Side-chain changes in a minibinder against a Sebaldella termitidis nuclease-domain protein

The starting design is a helical minibinder of 94 residues. It lays its first two helices against lysine-rich strands and neighboring parts of the target, the Phage-Barnase-EndoU-ColicinE5/D-RelE like nuclease 3 domain-containing protein of Sebaldella termitidis.

Target sequence, possibly a single domain of the protein: MGNKKIGENMKVKFIKSPQFTGELSDFKERKSDIYTAIKIILEIDINNYGTSYDCSMIAEICIKKNKEVFYVVYTVKKTAKNLILNLERFGNKAEYKKSK

Starting binder sequence: MSEEDYYDYADALYSALAERVLERLGDEALDEFFDEIDGLSELVYGEGVREIVAEASSEEEVKRMIRERFLREAEKVEGFLEVFREVLEERERQ

Modelled complex:
């Protein structure tokens, strides 16, 4: 169906901090699966946001193959054409899950 | 370095450039960076790095050709070349 983009055709873009990239590099063998999961989860969660850039958010991602759980810390900026996710931190530690 | 490592290098440059474009030129320029320069997307997320790796003879040459590709794409948008040069030169010193 070619109408899935009506009204919701805001493109999602990622900007990755050096900290995020470094932390993700510890999981090099799963990087492709992790990026795929990040895209899916953050794009779904982001459709519920109305504004840019007030605070850091935490998303939980689960890798389907082996049930590993990871956390991404990010902020959101909205422009006229794009929803930009600034990926700040990445890890598998429970401390991310409990952050408010 | 593996082919994936070179894609990571290009991705890091892409993110640094996006941040500097936003900082120096603002929201409209950031949208232009993401949406109007097809060659950057092809380089970073498409086949561009792979094509460069296939043609280059050393790690140094791969990185140089990636940086040159960024500069070539920057010429397509007024004001981007100076910003891109600044970021790429800073990264070379590191």
């Amino acid at each position: 169906m070619g109408n899935k983009k009506i009204g919701e055709n805001m493109k999602v873009k990622f900007i990755k901090s050096p900290q995020f990239t470094g932390e993700l590099s510890d999981f090099k063998e799963r990087k492709s699966d992790i990026y795929t999961a990040i895209k899916i989860i953050l794009e779904i969660d982001i459709n519920n946001y109305g504004t840019s850039y007030d605070c850091s958010m935490i998303a939980e991602i689960c890798i389907k193959k082996n049930k590993e759980v990871f956390y991404v810390v990010y902020t959101v900026k909205k422009t006229a054409k794009n929803l930009i996710l600034n990926l700040e931190r990445f890890g598998n530690k429970a401390e991310y899950k409990k952050s408010k | 370095m593996s082919e994936e490592d070179y894609y990571d290098y290009a991705d890091a440059l892409y993110s640094a450039l996006a941040e500097r474009v936003l900082e120096r030129l603002g929201d409209e320029a950031l949208d232009e960076f993401f949406d109007e320069i097809d060659g950057l997307s092809e380089l970073v997320y498409g086949e561009g790095v792979r094509e460069i790796v296939a043609e280059a003879s050393s790690e140094e040459e791969v990185k140089r050709m990636i940086r040159e590709r960024f500069l070539r794409e920057a010429e397509k948008v007024e004001g981007f070349l100076e910003v891109f040069r600044e970021v790429l030169e800073e990264r070379e010193r590191q």

Binder residues Ala18, Leu30 and Phe34 cover a hydrophobic patch formed by target Ile15 and Ile84. Around it, acidic binder side chains pair with target lysines, and binder Asp31 hydrogen-bonds to the target segment from Thr79 to Asn82. All structures and binding outcomes described here are computational estimates, and none has been measured.

1. Ser41→Glu, in binder helix 3, is predicted to improve binding. Serine makes no lasting contact, whereas the longer, negatively charged glutamate forms a salt bridge with target Lys13. That added charge pair probably accounts for the gain, and the change is carried forward.

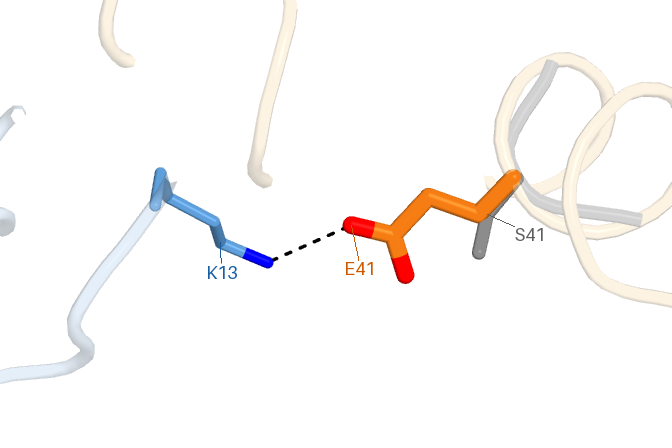
Ser41→Glu beside target Lys13, with the old side chain in gray, the new one in orange and the target in blue. In every panel, a dashed line is a polar contact in that particular model; a bond that most other predictions lack is treated as absent in the text.

2. Phe34→Val, in helix 2, is predicted to impair binding severely and is dropped. The phenyl ring lies against target Lys13, Ile15 and Ile84, but valine no longer reaches Ile15, and binder Ala18 and Glu19 lose that residue too. New contacts elsewhere, including a salt bridge from binder Asp35 to target Lys11, do not compensate. Valine appears too small to cover the patch.

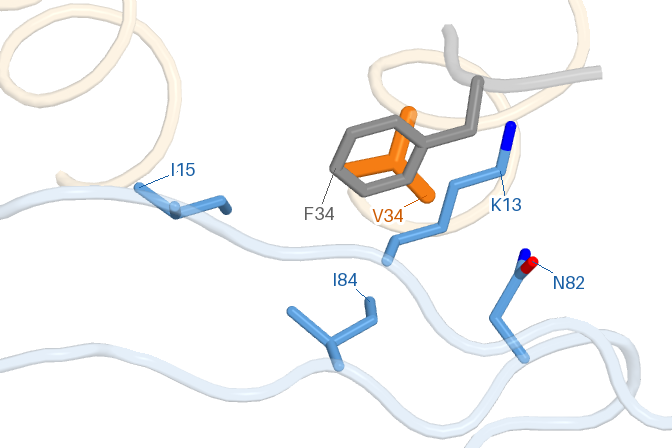
Phe34→Val with target Lys13, Ile15, Asn82 and Ile84.

3. Ser15→Asn in helix 1 and Ala29→Gly in helix 2 are together predicted to be beneficial, and both are kept. Asparagine preserves serine's hydrogen bond to the backbone of target Lys16 and also rests against that residue. Position 29 has no steady contact before or after. Asn15 is thus the likelier contributor, although this step does not separate the two.

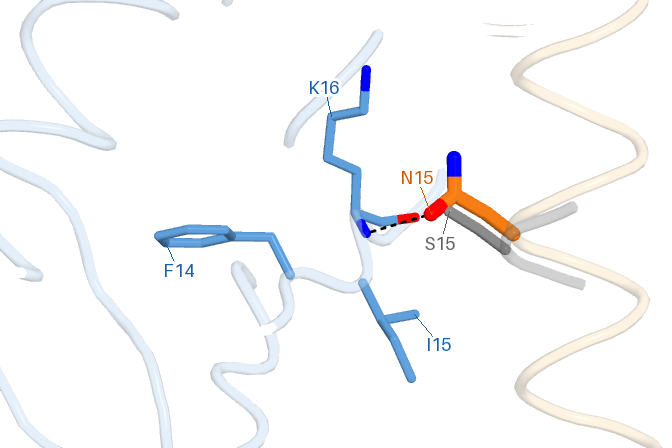
Ser15→Asn with target Phe14, Ile15 and Lys16.

4. With Glu4→Asp and Asn15→Asp, both in helix 1, the variant is inferior by the score to the best design so far and is set aside. The shorter acid at position 4 loses a salt bridge to target Lys31. Asp15 touches target Ile15 and pairs with the charge of target Lys16, but gives up the backbone hydrogen bond. Either loss could be responsible.

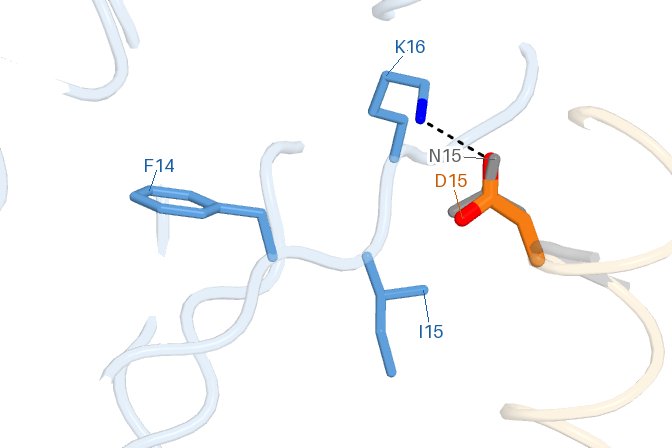
Asn15→Asp with target Phe14, Ile15 and Lys16.

5. Tyr45→Glu, in helix 3, is predicted to be neutral and is not adopted at this step. Tyrosine only grazes target Lys16, and glutamate only grazes target Lys39, so one marginal contact replaces another.

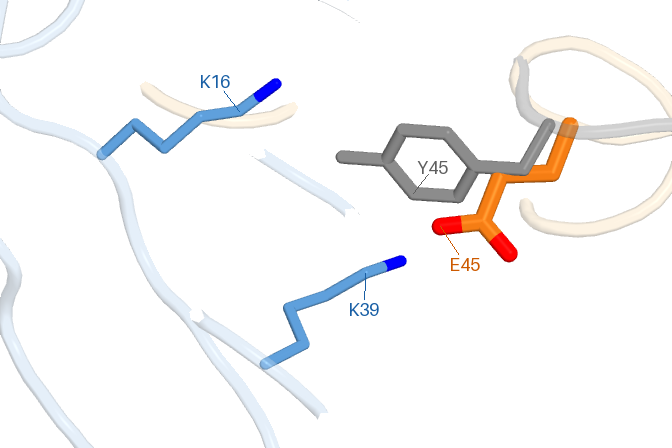
Tyr45→Glu with target Lys16 and Lys39.

6. The helix 1 changes Asp11→Leu and Glu19→Thr are predicted to destabilize the complex greatly, and neither is kept. In the best design so far, Asp11 forms a salt bridge with target Lys16 and Glu19 lies against target Ile15. The variant cannot be placed reliably on the target, so its contacts are unknown. Removing two acids that face a basic surface is a plausible cause.

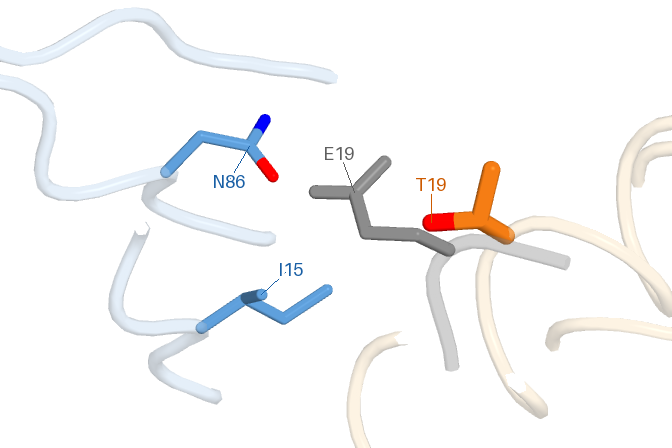
Glu19→Thr with target Ile15 and Asn86.

7. Glu4→His in helix 1 with Asp31→Asn in helix 2 is predicted to be very harmful, and the pair is discarded. Glu4 pairs with target Lys31, while Asp31 hydrogen-bonds to target Thr79 and Asn82 and to the backbone of target Ala80 and Lys81. Asparagine loses the charge and swaps an acceptor for a donor, which may disrupt this network. No dependable binding arrangement emerges, however, and neither change is isolated.

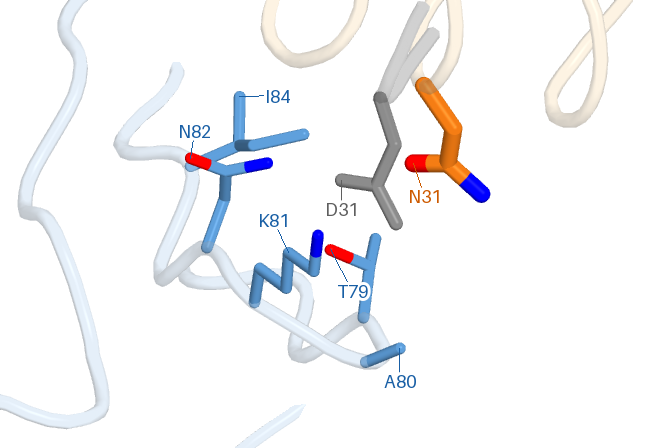
Asp31→Asn with target Thr79, Ala80, Lys81, Asn82 and Ile84.

8. Leu17→Phe, Asp35→Glu and Tyr45→Glu, in helices 1, 2 and 3 respectively, are jointly predicted to stabilize the complex, and all three enter the best design so far. Asp35 only brushes the target, whereas the longer Glu35 lies along target Lys81 and forms a salt bridge with it. Glu45 now pairs with target Lys39, and position 17 makes no steady contact in either form. Since Tyr45→Glu alone is neutral in step 5, the gain seems to require at least one of its companions.

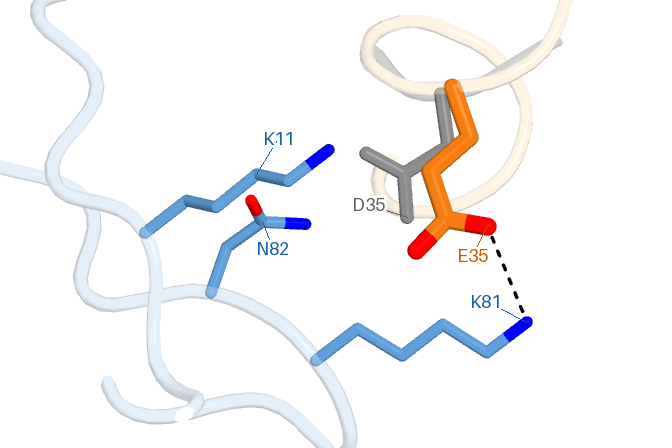
Asp35→Glu with target Lys11, Lys81 and Asn82.

9. Tyr7→Phe and Asn15→Asp, in helix 1, are predicted to be strongly deleterious and are rejected. Neither residue at position 7 engages the target steadily. Asp15 here retains the backbone hydrogen bond to target Lys16, adds a salt bridge to it and touches target Ile15, while binder Leu30 loses its contact with Ile15. These contacts do not readily explain so large a decline.

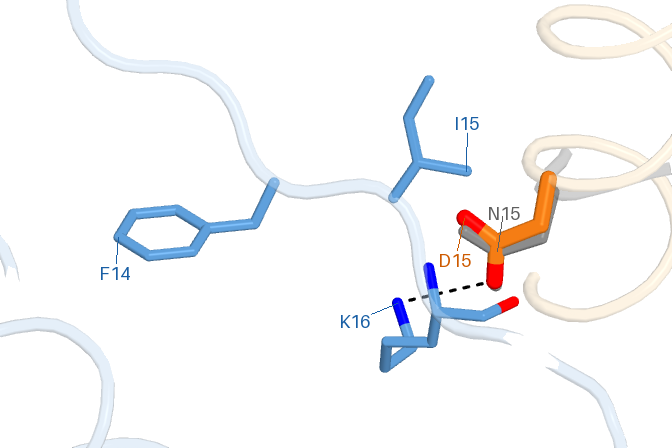
Asn15→Asp beside target Phe14, Ile15 and Lys16.

10. Val44→Ile, in helix 3, is predicted to be harmless but brings no gain, so valine stays. Neither side chain holds a contact with the target, consistent with the extra carbon making little difference.

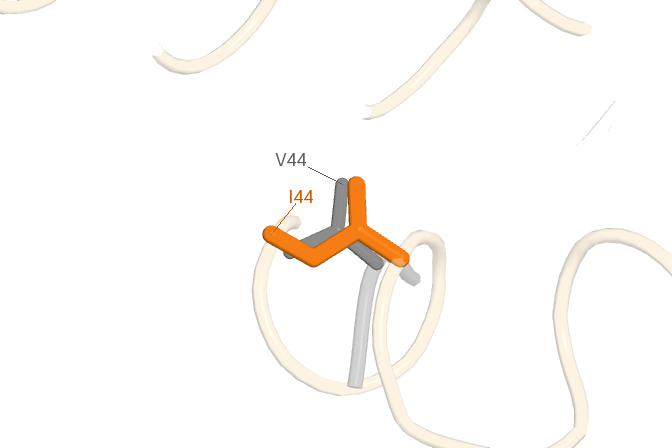
Val44→Ile, with no target residue near enough to be drawn.

11. Glu45→Val, in helix 3, is predicted to impair binding, and glutamate is retained. The short, nonpolar valine loses the salt bridge to target Lys39 and makes no steady contact in its place. Read with step 5, this suggests that Glu45 is useful when the surrounding design lets that bridge form.

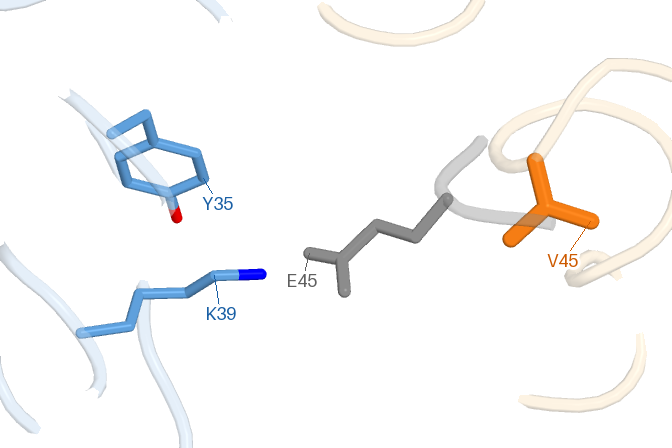
Glu45→Val with target Tyr35 and Lys39.

12. Phe34→Lys, in helix 2, is far inferior by the score and is not kept. Lysine still lies against target Lys13, Ile15 and Ile84 and adds a hydrogen bond to the backbone of target Phe14. It loses the ring's contact with target Asn82, and binder Leu22 parts from target Lys77. A flexible, positive side chain is probably a poor substitute for a ring on a hydrophobic patch bordered by lysines.

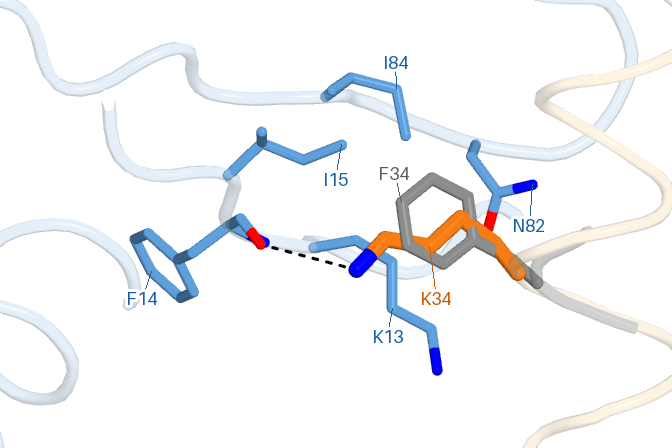
Phe34→Lys with target Lys13, Phe14, Ile15, Asn82 and Ile84.

13. Combining Asn15→Trp in helix 1 with Asp31→Thr and Phe34→Glu in helix 2 is predicted to destabilize the complex severely, and none is carried forward. The original residues supply the backbone hydrogen bond to target Lys16, the network at target Thr79 to Asn82, and the cover over target Ile15 and Ile84. The variant's position on the target is too uncertain to assign contacts. Added bulk, a missing carboxylate and a charge on the hydrophobic patch could each contribute.

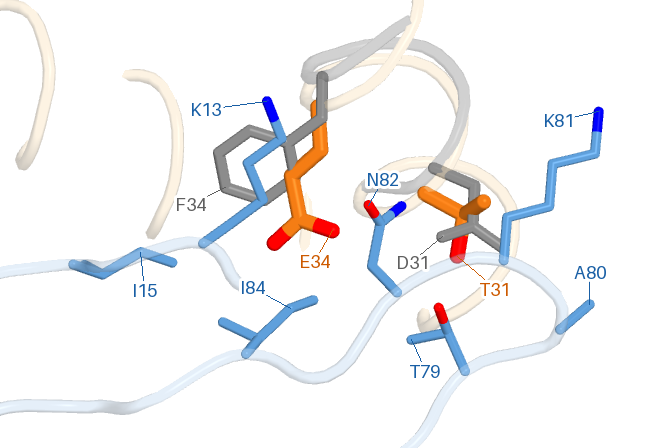
Phe34→Glu and Asp31→Thr, overlaid on the earlier design's pose, with target Lys13, Ile15, Thr79 to Asn82 and Ile84.

14. Ile37→Leu, in a binder loop, is predicted to leave binding about the same, and isoleucine stays. Neither isomer has a lasting contact with the target. Binder Glu35 picks up a salt bridge to target Lys11, without evident benefit.

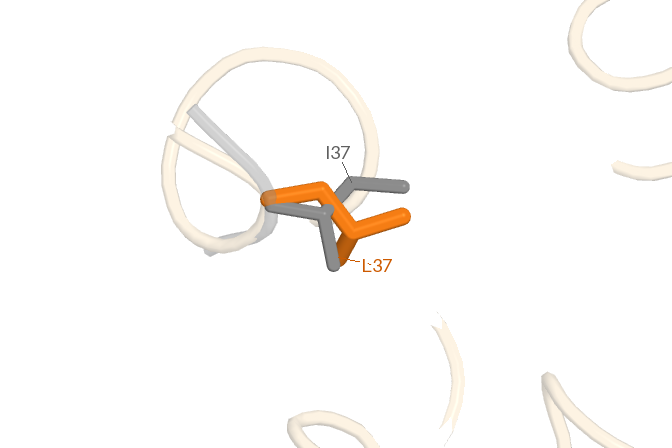
Ile37→Leu, with no target residue within drawing distance.

15. Asn15→Gln in helix 1, with Phe34→Met and Glu35→Gln in helix 2, is predicted to be highly deleterious, and the variant is dropped. Gln15 touches target Ile15 and Lys16 but lacks the backbone hydrogen bond. Gln35 trades the salt bridge with target Lys81 for a hydrogen bond to target Asn82. Methionine meets the same residues as phenylalanine, yet binder Ala18 and Glu19 lose target Ile15, and binder Glu4 no longer rests against target Lys31. The decline cannot be assigned to any one change.

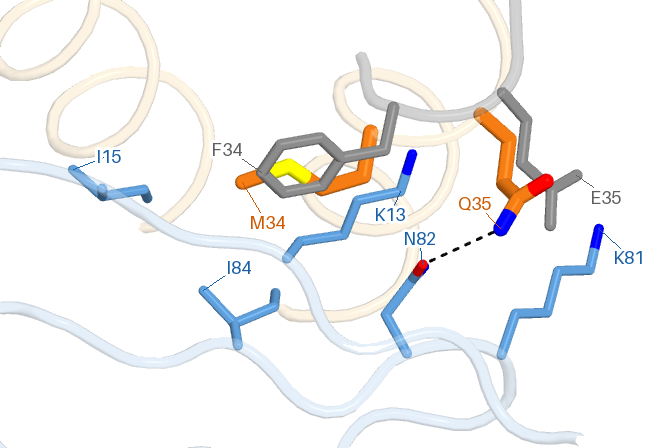
Phe34→Met and Glu35→Gln with target Lys13, Ile15, Lys81, Asn82 and Ile84.

16. Asn15→Asp in helix 1 and Phe34→Met in helix 2 are predicted to impair binding greatly and are rejected. Methionine keeps the ring's contacts except that with target Asn82. As in step 9, Asp15 makes both the backbone hydrogen bond and a salt bridge with target Lys16, while binder Leu30 loses target Ile15. Each variant containing Asp15 fares worse, which casts suspicion on it, although it is never tested alone.

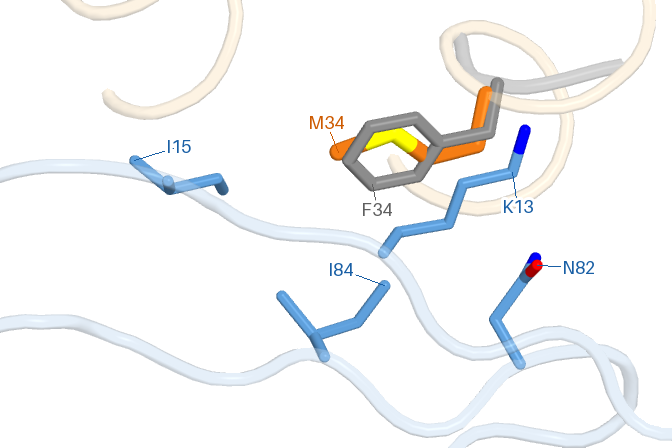
Phe34→Met with target Lys13, Ile15, Asn82 and Ile84.

17. Glu4→His, Asn15→Tyr and Leu22→Tyr, all in helix 1, are predicted to be harmful and are not kept. His4 still touches target Lys31 but forms no salt bridge. Tyr15 spreads over target Ile15 to Pro18 without the backbone hydrogen bond, and Tyr22 adds a hydrogen bond to target Lys77. Binder Asp8 and Asp11 gain contacts, while binder Glu19 and Leu30 lose target Ile15. The losses apparently outweigh the additions.

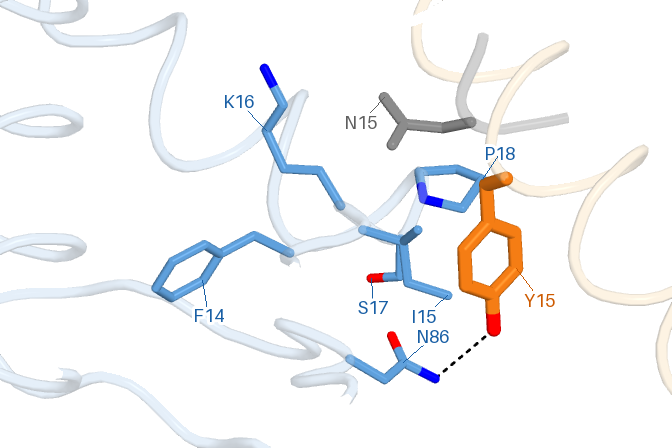
Asn15→Tyr with target Phe14 to Pro18 and Asn86.

The best design overall is that of step 8, which carries Ser15→Asn, Leu17→Phe, Ala29→Gly, Asp35→Glu, Ser41→Glu and Tyr45→Glu. It is far superior to the starting design by the score, and its interface is predicted with confidence.

Final binder sequence: MSEEDYYDYADALYNAFAERVLERLGDEGLDEFFEEIDGLEELVEGEGVREIVAEASSEEEVKRMIRERFLREAEKVEGFLEVFREVLEERERQ

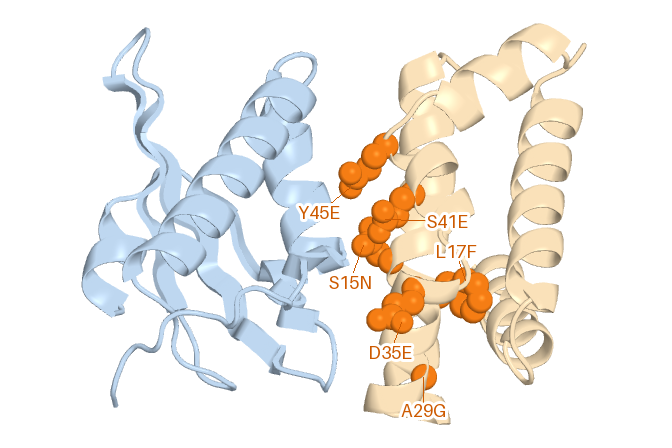
The final complex, with the target in pale blue, the binder in pale orange and the side chains that differ from the start as orange spheres.

Against this target, the predictions favor a hydrophobic center surrounded by acids. Binder Phe34, supported by Ala18, Glu19 and Leu30, covers target Ile15 and Ile84, and loss of contacts with Ile15 recurs among the inferior variants. Binder Asn15 and Asp31 provide short polar side chains that hydrogen-bond to the target backbone, though the evidence for both comes from combined changes.

At the rim, binder Glu4 and Asp8 pair with target Lys31, and binder Asp11, Asp27, Glu35, Glu41 and Glu45 pair with target Lys16, Lys77, Lys81, Lys13 and Lys39, respectively. Single changes support Glu41 and, where its bridge forms, Glu45. Conservative swaps at binder positions 37 and 44 offer nothing. The predictions argue against a small or charged residue at position 34, against removing or shortening acids that already reach a lysine, and, more tentatively, against aspartate or larger side chains in place of Asn15, even when they add a contact.